# Fitting a minibinder to adenylate kinase

We begin with a helical minibinder of 63 residues, resting mainly by its second and third helices and its tail against adenylate kinase. Every structure and every effect on binding we discuss is computed, not measured.

The target: MLNVILFGPPGAGKGTQSERLIEKYGLCHISTGDLFRWHTKNDTELGKRVKEIINSGQLVSDDITIAMLKHEVEKNPEANGFLFDGFPRTVDQAKALDALMESMNTSIHAVIELKVTEDEVRQRIAKRKQLENRADDASDKLDRRIGEYFNKTVHVLPFYEEQGRLSTVNGIGDIETIFADIDKTVSALEV

The starting design: MTPAELLEKLDQGPEAKEEEYYYLKDKFKEMRAAGDDSEEARRIRAFLQAIEIQHPEYAGGDR

The predicted pose of the binder on its target:
């Protein structure tokens, strides 16, 4: 079983690289956003609990998100492994994911960072916006997304680095070169 | 549209648009700066978190 996580700021091409890994290794894609939406739209037991919690002004605990992840992993016993998307986004969530994997007699095998500096991301996006000659409203949303990654999400990476599970890949280049660098780590794993 | 009206709309099923997320986020920031601990402020915080789980890309995550 091969369990992978990709990290990278908006515009780094993480989605494209994830699709290639999924295809090559037969991974089951687990998206917390998709699961959350599915459970709430279909009024599952977890979806009903989430709606009640939100309406009472309480935060959804990581336990509920972990329950959704656990349910999805159990639905796919034939999968060659999983690629987790949208989770973890905090160190507490990373610890909870580790505990879930351990309870299933597996682990997170590779955490891959698509390394792009904040300046490089902003420059890349500014060039695209220049060609489109768009209003600043869309630019403001993108600036906020970049800020959230570099101020919050990126701080999960040291947790995985201390475990020896983090591989950092240059996120600037063509898709094939970046994937080859990612796959250098993943193909070397004996899982 | 007020924060309360937006929350009522979102509670009825429609997924939040990115601009609605940032509208609520900005309003919550103003409320916290003013020391507003009201039920409305807590409810906005809960909806913001739910939107972030559903749409991590709005908060710097990837899709």
């Amino acid at each position: 079983m091969l369990n992978v996580i990709l990290f990278g700021p908006p515009g780094a091409g993480k989605g494209t690289q994830s699709e290639r890994l999924i295809e090559k290794y037969g991974l089951c894609h687990i998206s917390t956003g998709d699961l959350f939406r599915w459970h709430t739209k279909n009024d599952t037991e977890l979806g009903k609990r989430v709606k009640e919690i939100i309406n009472s002004g309480q935060l959804v605990s990581d336990d509920i998100t972990i329950a959704m992840l656990k349910h999805e992993v159990e639905k796919n016993p034939e999968a060659n492994g999983f690629l987790f998307d949208g989770f973890p986004r905090t160190v507490d969530q990373a610890k909870a994911l580790d505990a879930l994997m351990e309870s299933m007699n597996t682990s997170i095998h590779a955490v891959i960072e698509l390394k792009v500096t904040e300046d490089e991301v902003r420059q890349r996006i500014a060039k695209r916006k220049q060609l489109e000659n768009r209003a600043d409203d869309a630019s403001d949303k993108l600036d906020r997304r970049i800020g959230e990654y570099f101020n919050k999400t990126v701080h999960v990476l040291p947790f995985y680095e201390e475990q020896g599970r983090l591989s950092t890949v240059n996120g600037i280049g063509d898709i094939e070169t970046i994937f080859a660098d990612i796959d250098k780590t993943v193909s070397a794993l004996e899982v | 549209m007020t924060p309360a009206e937006l929350l009522e709309k979102l509670d009825q099923g429609p997924e939040a648009k990115e601009e609605e997320y940032y509208y609520l986020k900005d309003k919550f920031k103003e409320m916290r700066a003013a020391g507003d601990d009201s039920e409305e402020a807590r409810r906005i915080r809960a909806f913001l978190q739910a939107i972030e789980i559903q749409h991590p890309e709005y908060a710097g995550g990837d899709r």

Helix 2 supplies charge: its Glu18, Glu19, Lys25 and Asp26 pair with target Arg145, Lys141, Glu148 and Arg144, respectively. Helix 3 covers a greasier surface around target Phe36, Ile54, Leu59 and Val60, while the tail runs past target Arg89 and Lys14. We compare each candidate with the reference, the best design so far.

## Candidate 1

Together, A4F, K29A, R42N and G61D are predicted to improve binding greatly. Binder Gly61 only brushes target Lys14, whereas Asp61 forms salt bridges with target Arg89 and Lys152. The other substituted positions make little or no contact, so an acid among these basic residues is the likeliest explanation, though it is not tested alone. This candidate becomes the reference.

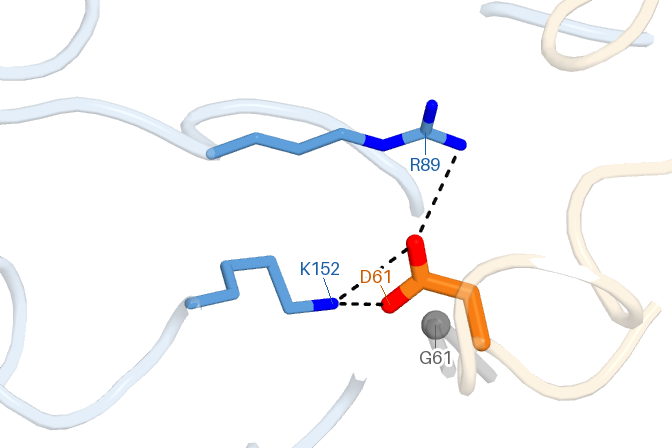
G61D beside target Arg89 and Lys152, with the old residue gray, the new one orange and the target's residues blue. Only one of the repeated predictions is pictured each time, with dashes for its possible hydrogen bonds; the text follows the consensus of the predictions, so the two can differ.

## Candidate 2

Y22W with G60W is predicted to impair binding severely. Binder Trp22 adds contact with target Glu148, and Trp60 presses against target Phe7, Arg89, Tyr149 and Thr153. However, neighboring binder Asp61 loses its bridge to target Lys152. Perhaps the bulk disturbs the tail more than the new packing repays.

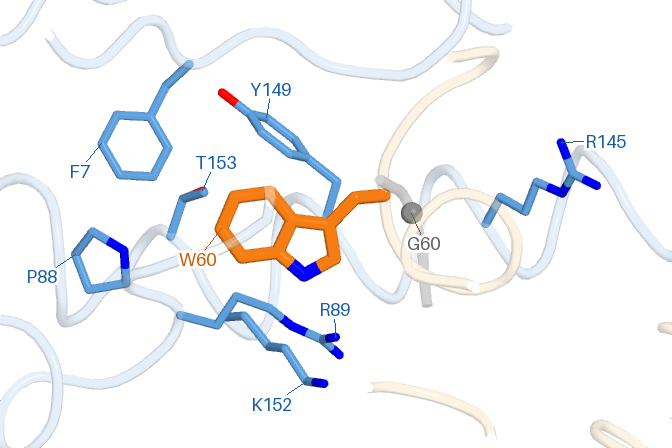
G60W among target Phe7, Arg89, Tyr149 and Thr153.

## Candidate 3

For E18Q and G60R, the prediction is sharply impaired binding. Neutralizing binder Glu18 removes its salt bridge to target Arg145 and its packing against target Lys141. Binder Arg60 finds no lasting partner, and the binder shifts. Both substitutions make the binder more positive, which plausibly suits this basic surface poorly.

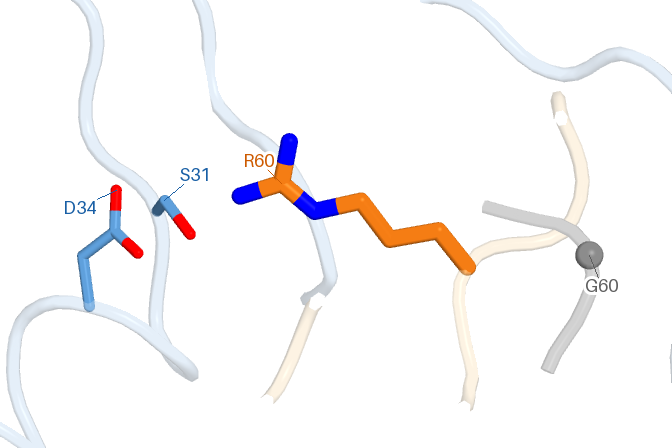
G60R with target Ser31 and Asp34, the old binder overlaid on the new pose.

## Candidate 4

Next come I53W and D62Y, predicted to impair binding greatly. In the reference, binder Ile53 rests on target Phe36, and binder Asp62 lies near target Lys14. Large rings may crowd either site, but the candidate cannot be placed reliably, so we have no new contacts to read.

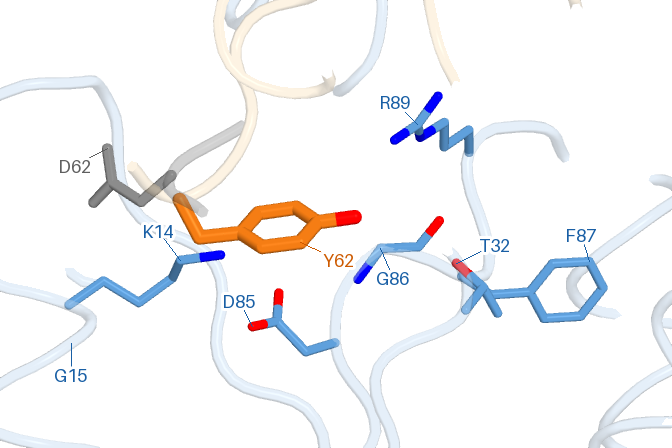
D62Y overlaid on the reference pose, near target Lys14, Asp85 and Arg89.

## Candidate 5

Combining E19I, R43K, A50Q and D62L is predicted to impair binding heavily. Among the things it removes are the binder acid paired with target Lys141 and the small alanine against target Ile54. With no dependable arrangement of the complex, we cannot tell which loss matters.

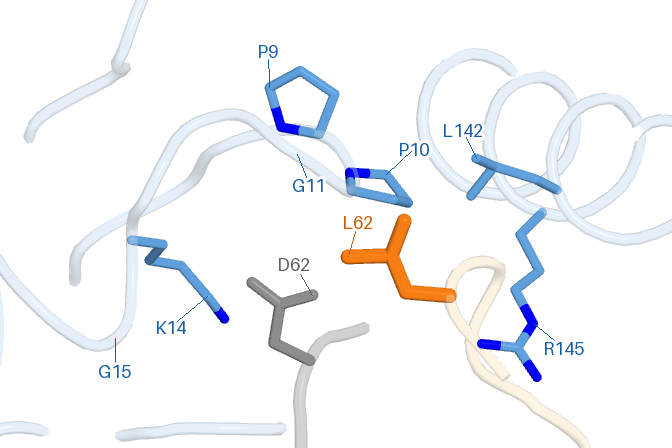
D62L overlaid on the reference pose, near target Pro9, Pro10 and Lys14.

## Candidate 6

K25R and E52A are predicted to impair binding by a wide margin. Binder Arg25 keeps the bridge to target Glu148 but brings its positive charge close to target Lys152, which loses its pairing with binder Asp61. Binder Ala52 gives up a faint contact with target Arg89. A poorer local charge balance may be responsible.

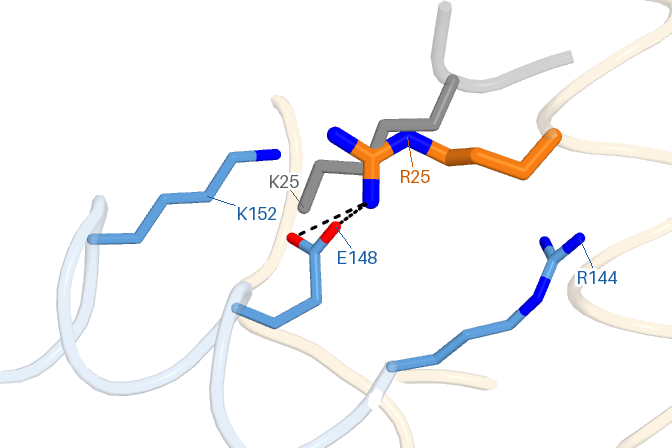
K25R with target Arg144, Glu148 and Lys152.

## Candidate 7

With D26T and P56V, binding is predicted to be badly impaired. Binder Asp26 normally pairs with target Arg144, and binder Pro56, just touching target Arg89, may shape the start of the tail. Lost charge or lost rigidity could each matter, but the candidate's position is uncertain.

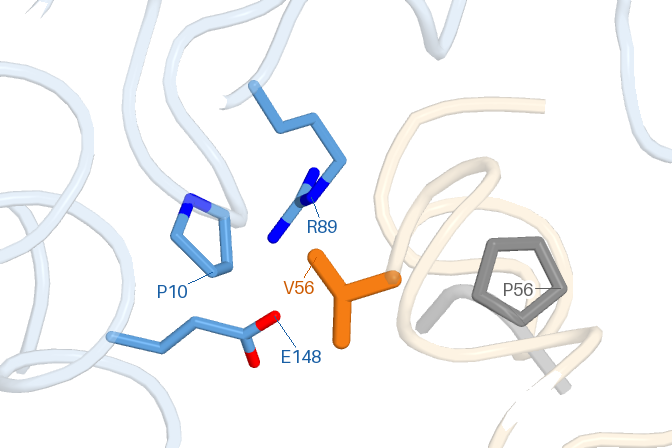
P56V with target Pro10, Arg89 and Glu148.

## Candidate 8

The set D26L, R43K, Q49R and D62F is predicted to impair binding severely. It removes the acid facing target Arg144 and replaces binder Gln49, which hydrogen-bonds to the backbone of target Val60. No trustworthy complex emerges to separate these effects from the others.

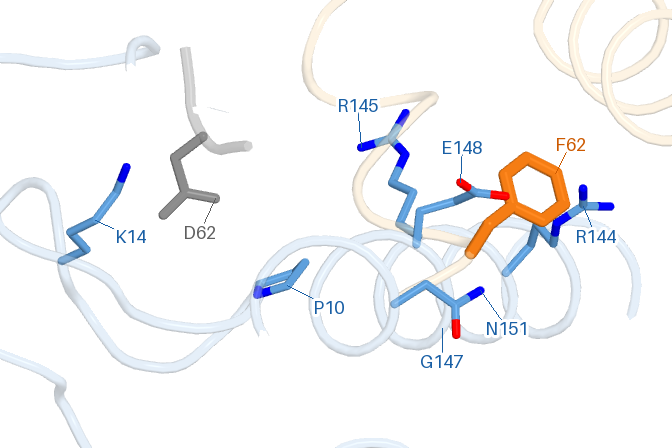
D62F overlaid on the reference pose, near target Pro10, Lys14 and Arg145.

## Candidate 9

Now take E52D with G60W: predicted binding is greatly impaired. Both original residues touch the target only lightly, and the new contacts are unresolved. As in candidate 2, the tail may need glycine's small size or flexibility.

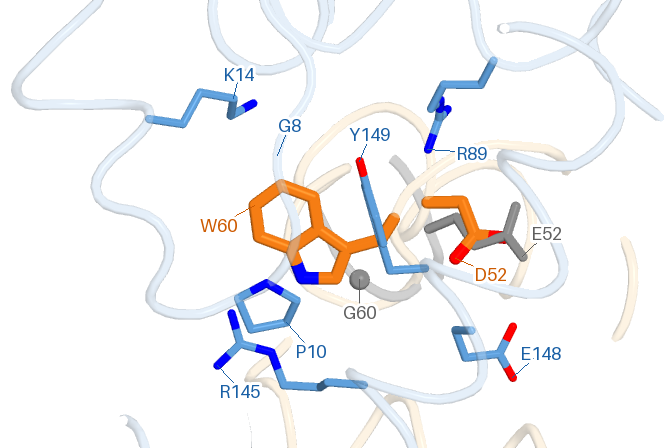
G60W and E52D with target Pro10, Arg89, Arg145 and Tyr149.

## Candidate 10

Pairing E18Q with R45M is predicted to impair binding strongly. The binder again gives up the charge facing target Arg145, along with the arginine lying against target Leu59. No clear placement results. The repetition casts suspicion on E18Q without isolating it.

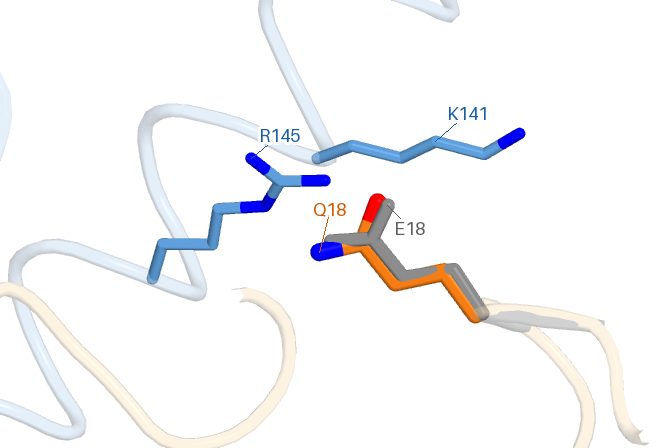
E18Q overlaid on the reference pose, beside target Lys141 and Arg145.

## Candidate 11

E15D and R63K are predicted to improve binding greatly. Binder Glu15 has no steady partner in the reference, but the shorter Asp15 forms a salt bridge with target Lys141. Binder Arg63 sits near the like charge of target Arg37, whereas Lys63 hydrogen-bonds to target Gly15, backbone to backbone.

Farther away, binder Thr2 and Pro3 settle onto target Asn55 and Ile54, although binder Glu57 loses a backbone hydrogen bond to target Arg145. Substitutions that preserve charge can apparently adjust the fit well beyond their own sites. We carry both forward in the new reference.

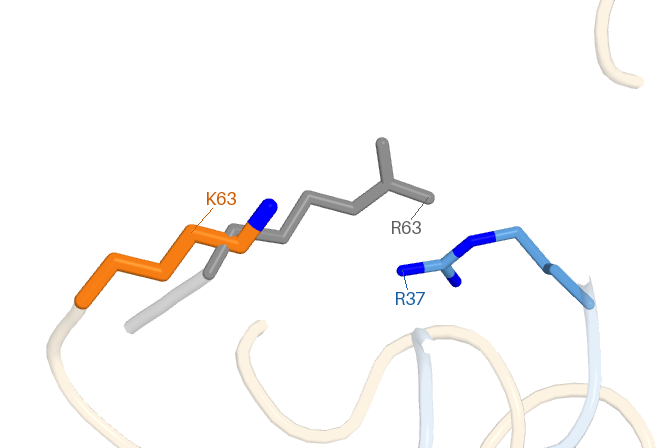
R63K with target Arg37.

## Candidate 12

Q49K, A50V, Y58Q and A59L are predicted to impair binding sharply. Binder Val50 reaches more hydrophobic surface, and binder Gln58 hydrogen-bonds to target Lys14. Yet binder Lys49 loses glutamine's bond to the target Val60 backbone, and the binder shifts, breaking the contacts its Thr2 and Pro3 have just gained. These losses seem to outweigh the additions.

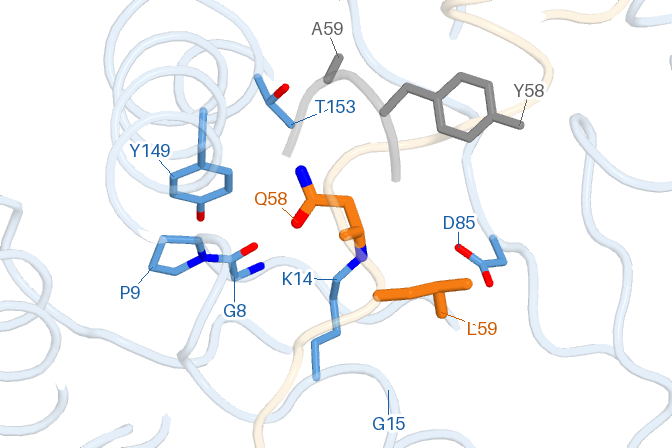
A59L and Y58Q near target Lys14, Asp85 and Tyr149, the old binder overlaid on the new pose.

## Candidate 13

E19R with Y22F is predicted to leave binding essentially unchanged. Binder Arg19 now faces a like charge in target Lys141 but pairs with target Asp137, which may compensate. Binder Phe22 still leans on target Arg144, suggesting that the ring matters more than the hydroxyl. We keep the existing reference.

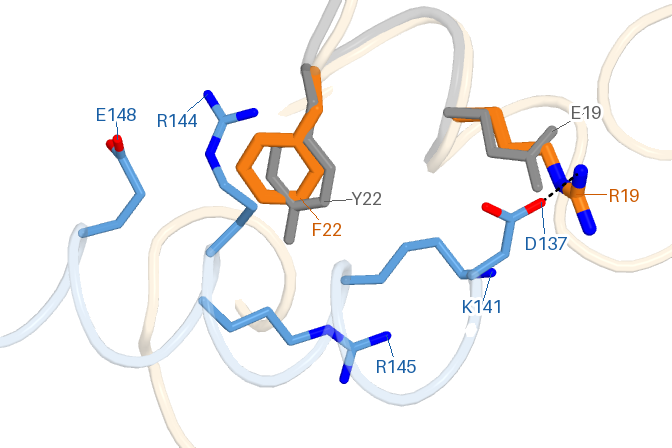
Y22F and E19R with target Asp137, Lys141 and Arg144.

## Candidate 14

With F4H, E18D, K25M and A59I, we predict severely impaired binding. In the reference, binder Phe4 now nestles against target Thr40, Lys51 and Ile54. The candidate makes that ring more polar, shortens the acid reaching target Arg145 and removes the charge facing target Glu148. Any of these could contribute, since its placement is unreliable.

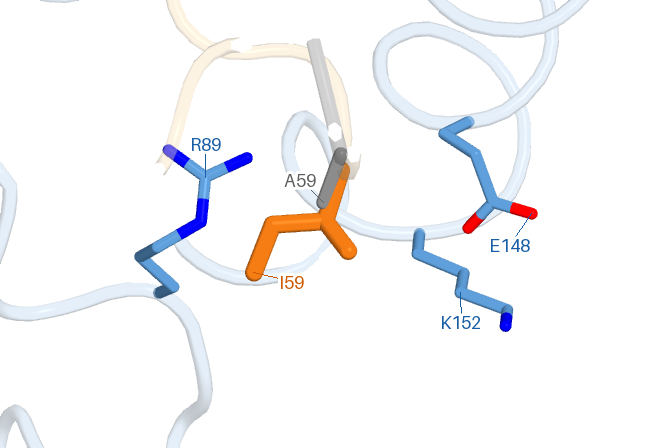
A59I with target Arg89, Glu148 and Lys152.

## Candidate 15

Introducing E19K, A59E, G60H and K63Q is predicted to impair binding greatly. Histidine may crowd the space binder Gly60 occupies near target Pro10 and Tyr149. Charge reversal at binder position 19 is a less obvious cause, given candidate 13, but there are no dependable contacts to decide.

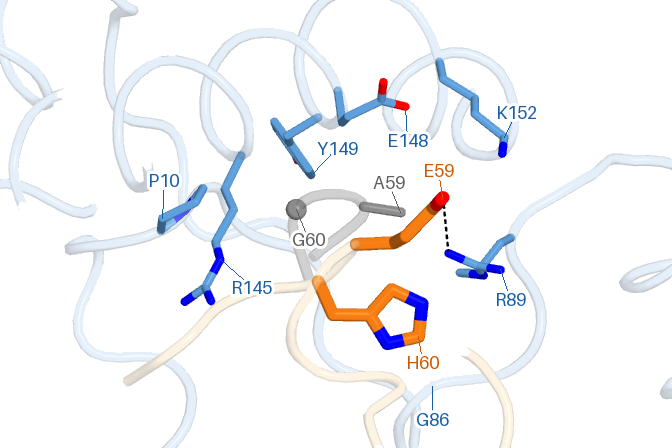
G60H and A59E with target Pro10, Arg89, Glu148 and Tyr149.

## Candidate 16

T2R, D15E, E18Q and Y58R are predicted to impair binding heavily. They alter the binder's partners for target Asn55, Lys141 and Arg145, while adding positive charge near a basic surface. The complex is too uncertain for us to divide the blame.

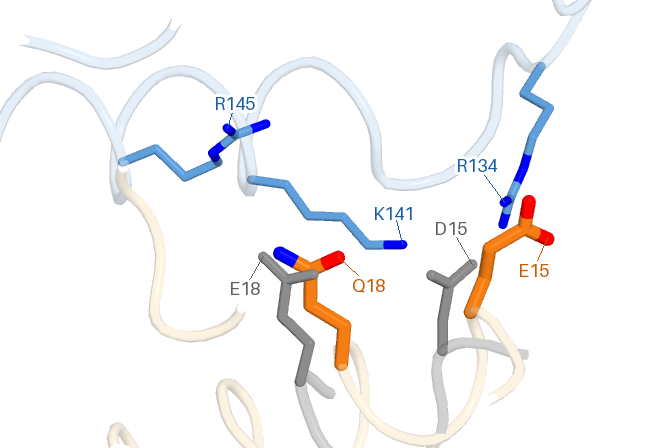
E18Q and D15E with target Arg134, Lys141 and Arg145.

## What this target wants

The best design is candidate 11, which carries A4F, E15D, K29A, R42N, G61D and R63K and is predicted to bind far better than the start.

Its sequence: MTPFELLEKLDQGPDAKEEEYYYLKDKFAEMRAAGDDSEEANRIRAFLQAIEIQHPEYAGDDK

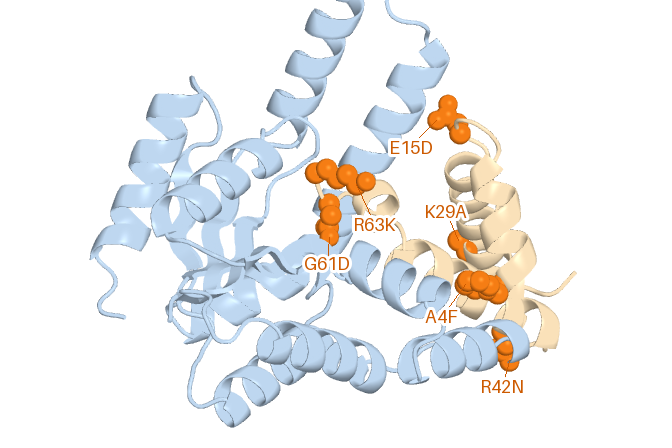
The whole final complex, with the target pale blue, the binder pale orange and side chains that differ from the start as orange spheres.

The predictions favor acids facing target Lys141, Arg145 and Arg144, supplied by binder Asp15, Glu18 and Asp26, with binder Lys25 answering target Glu148. Binder positions 19 and 22 have some latitude, accepting arginine and phenylalanine together.

Around target Phe36 and the stretch from Ile54 to Val60, they favor snug packing from binder Pro3, Phe4, Ala46, Ala50 and Ile53, secured by hydrogen bonds from Thr2 and Gln49. The preferred binder tail has a small Gly60 and acidic Asp61 and Asp62, with Asp62 and the Lys63 backbone engaging the target loop around Lys14.

Because the substitutions come in groups, these individual roles remain inferences. Taken together, the predictions favor keeping bulky residues out of binder positions 60 and 62, leaving Glu18 charged, and avoiding extra packing that costs established polar contacts.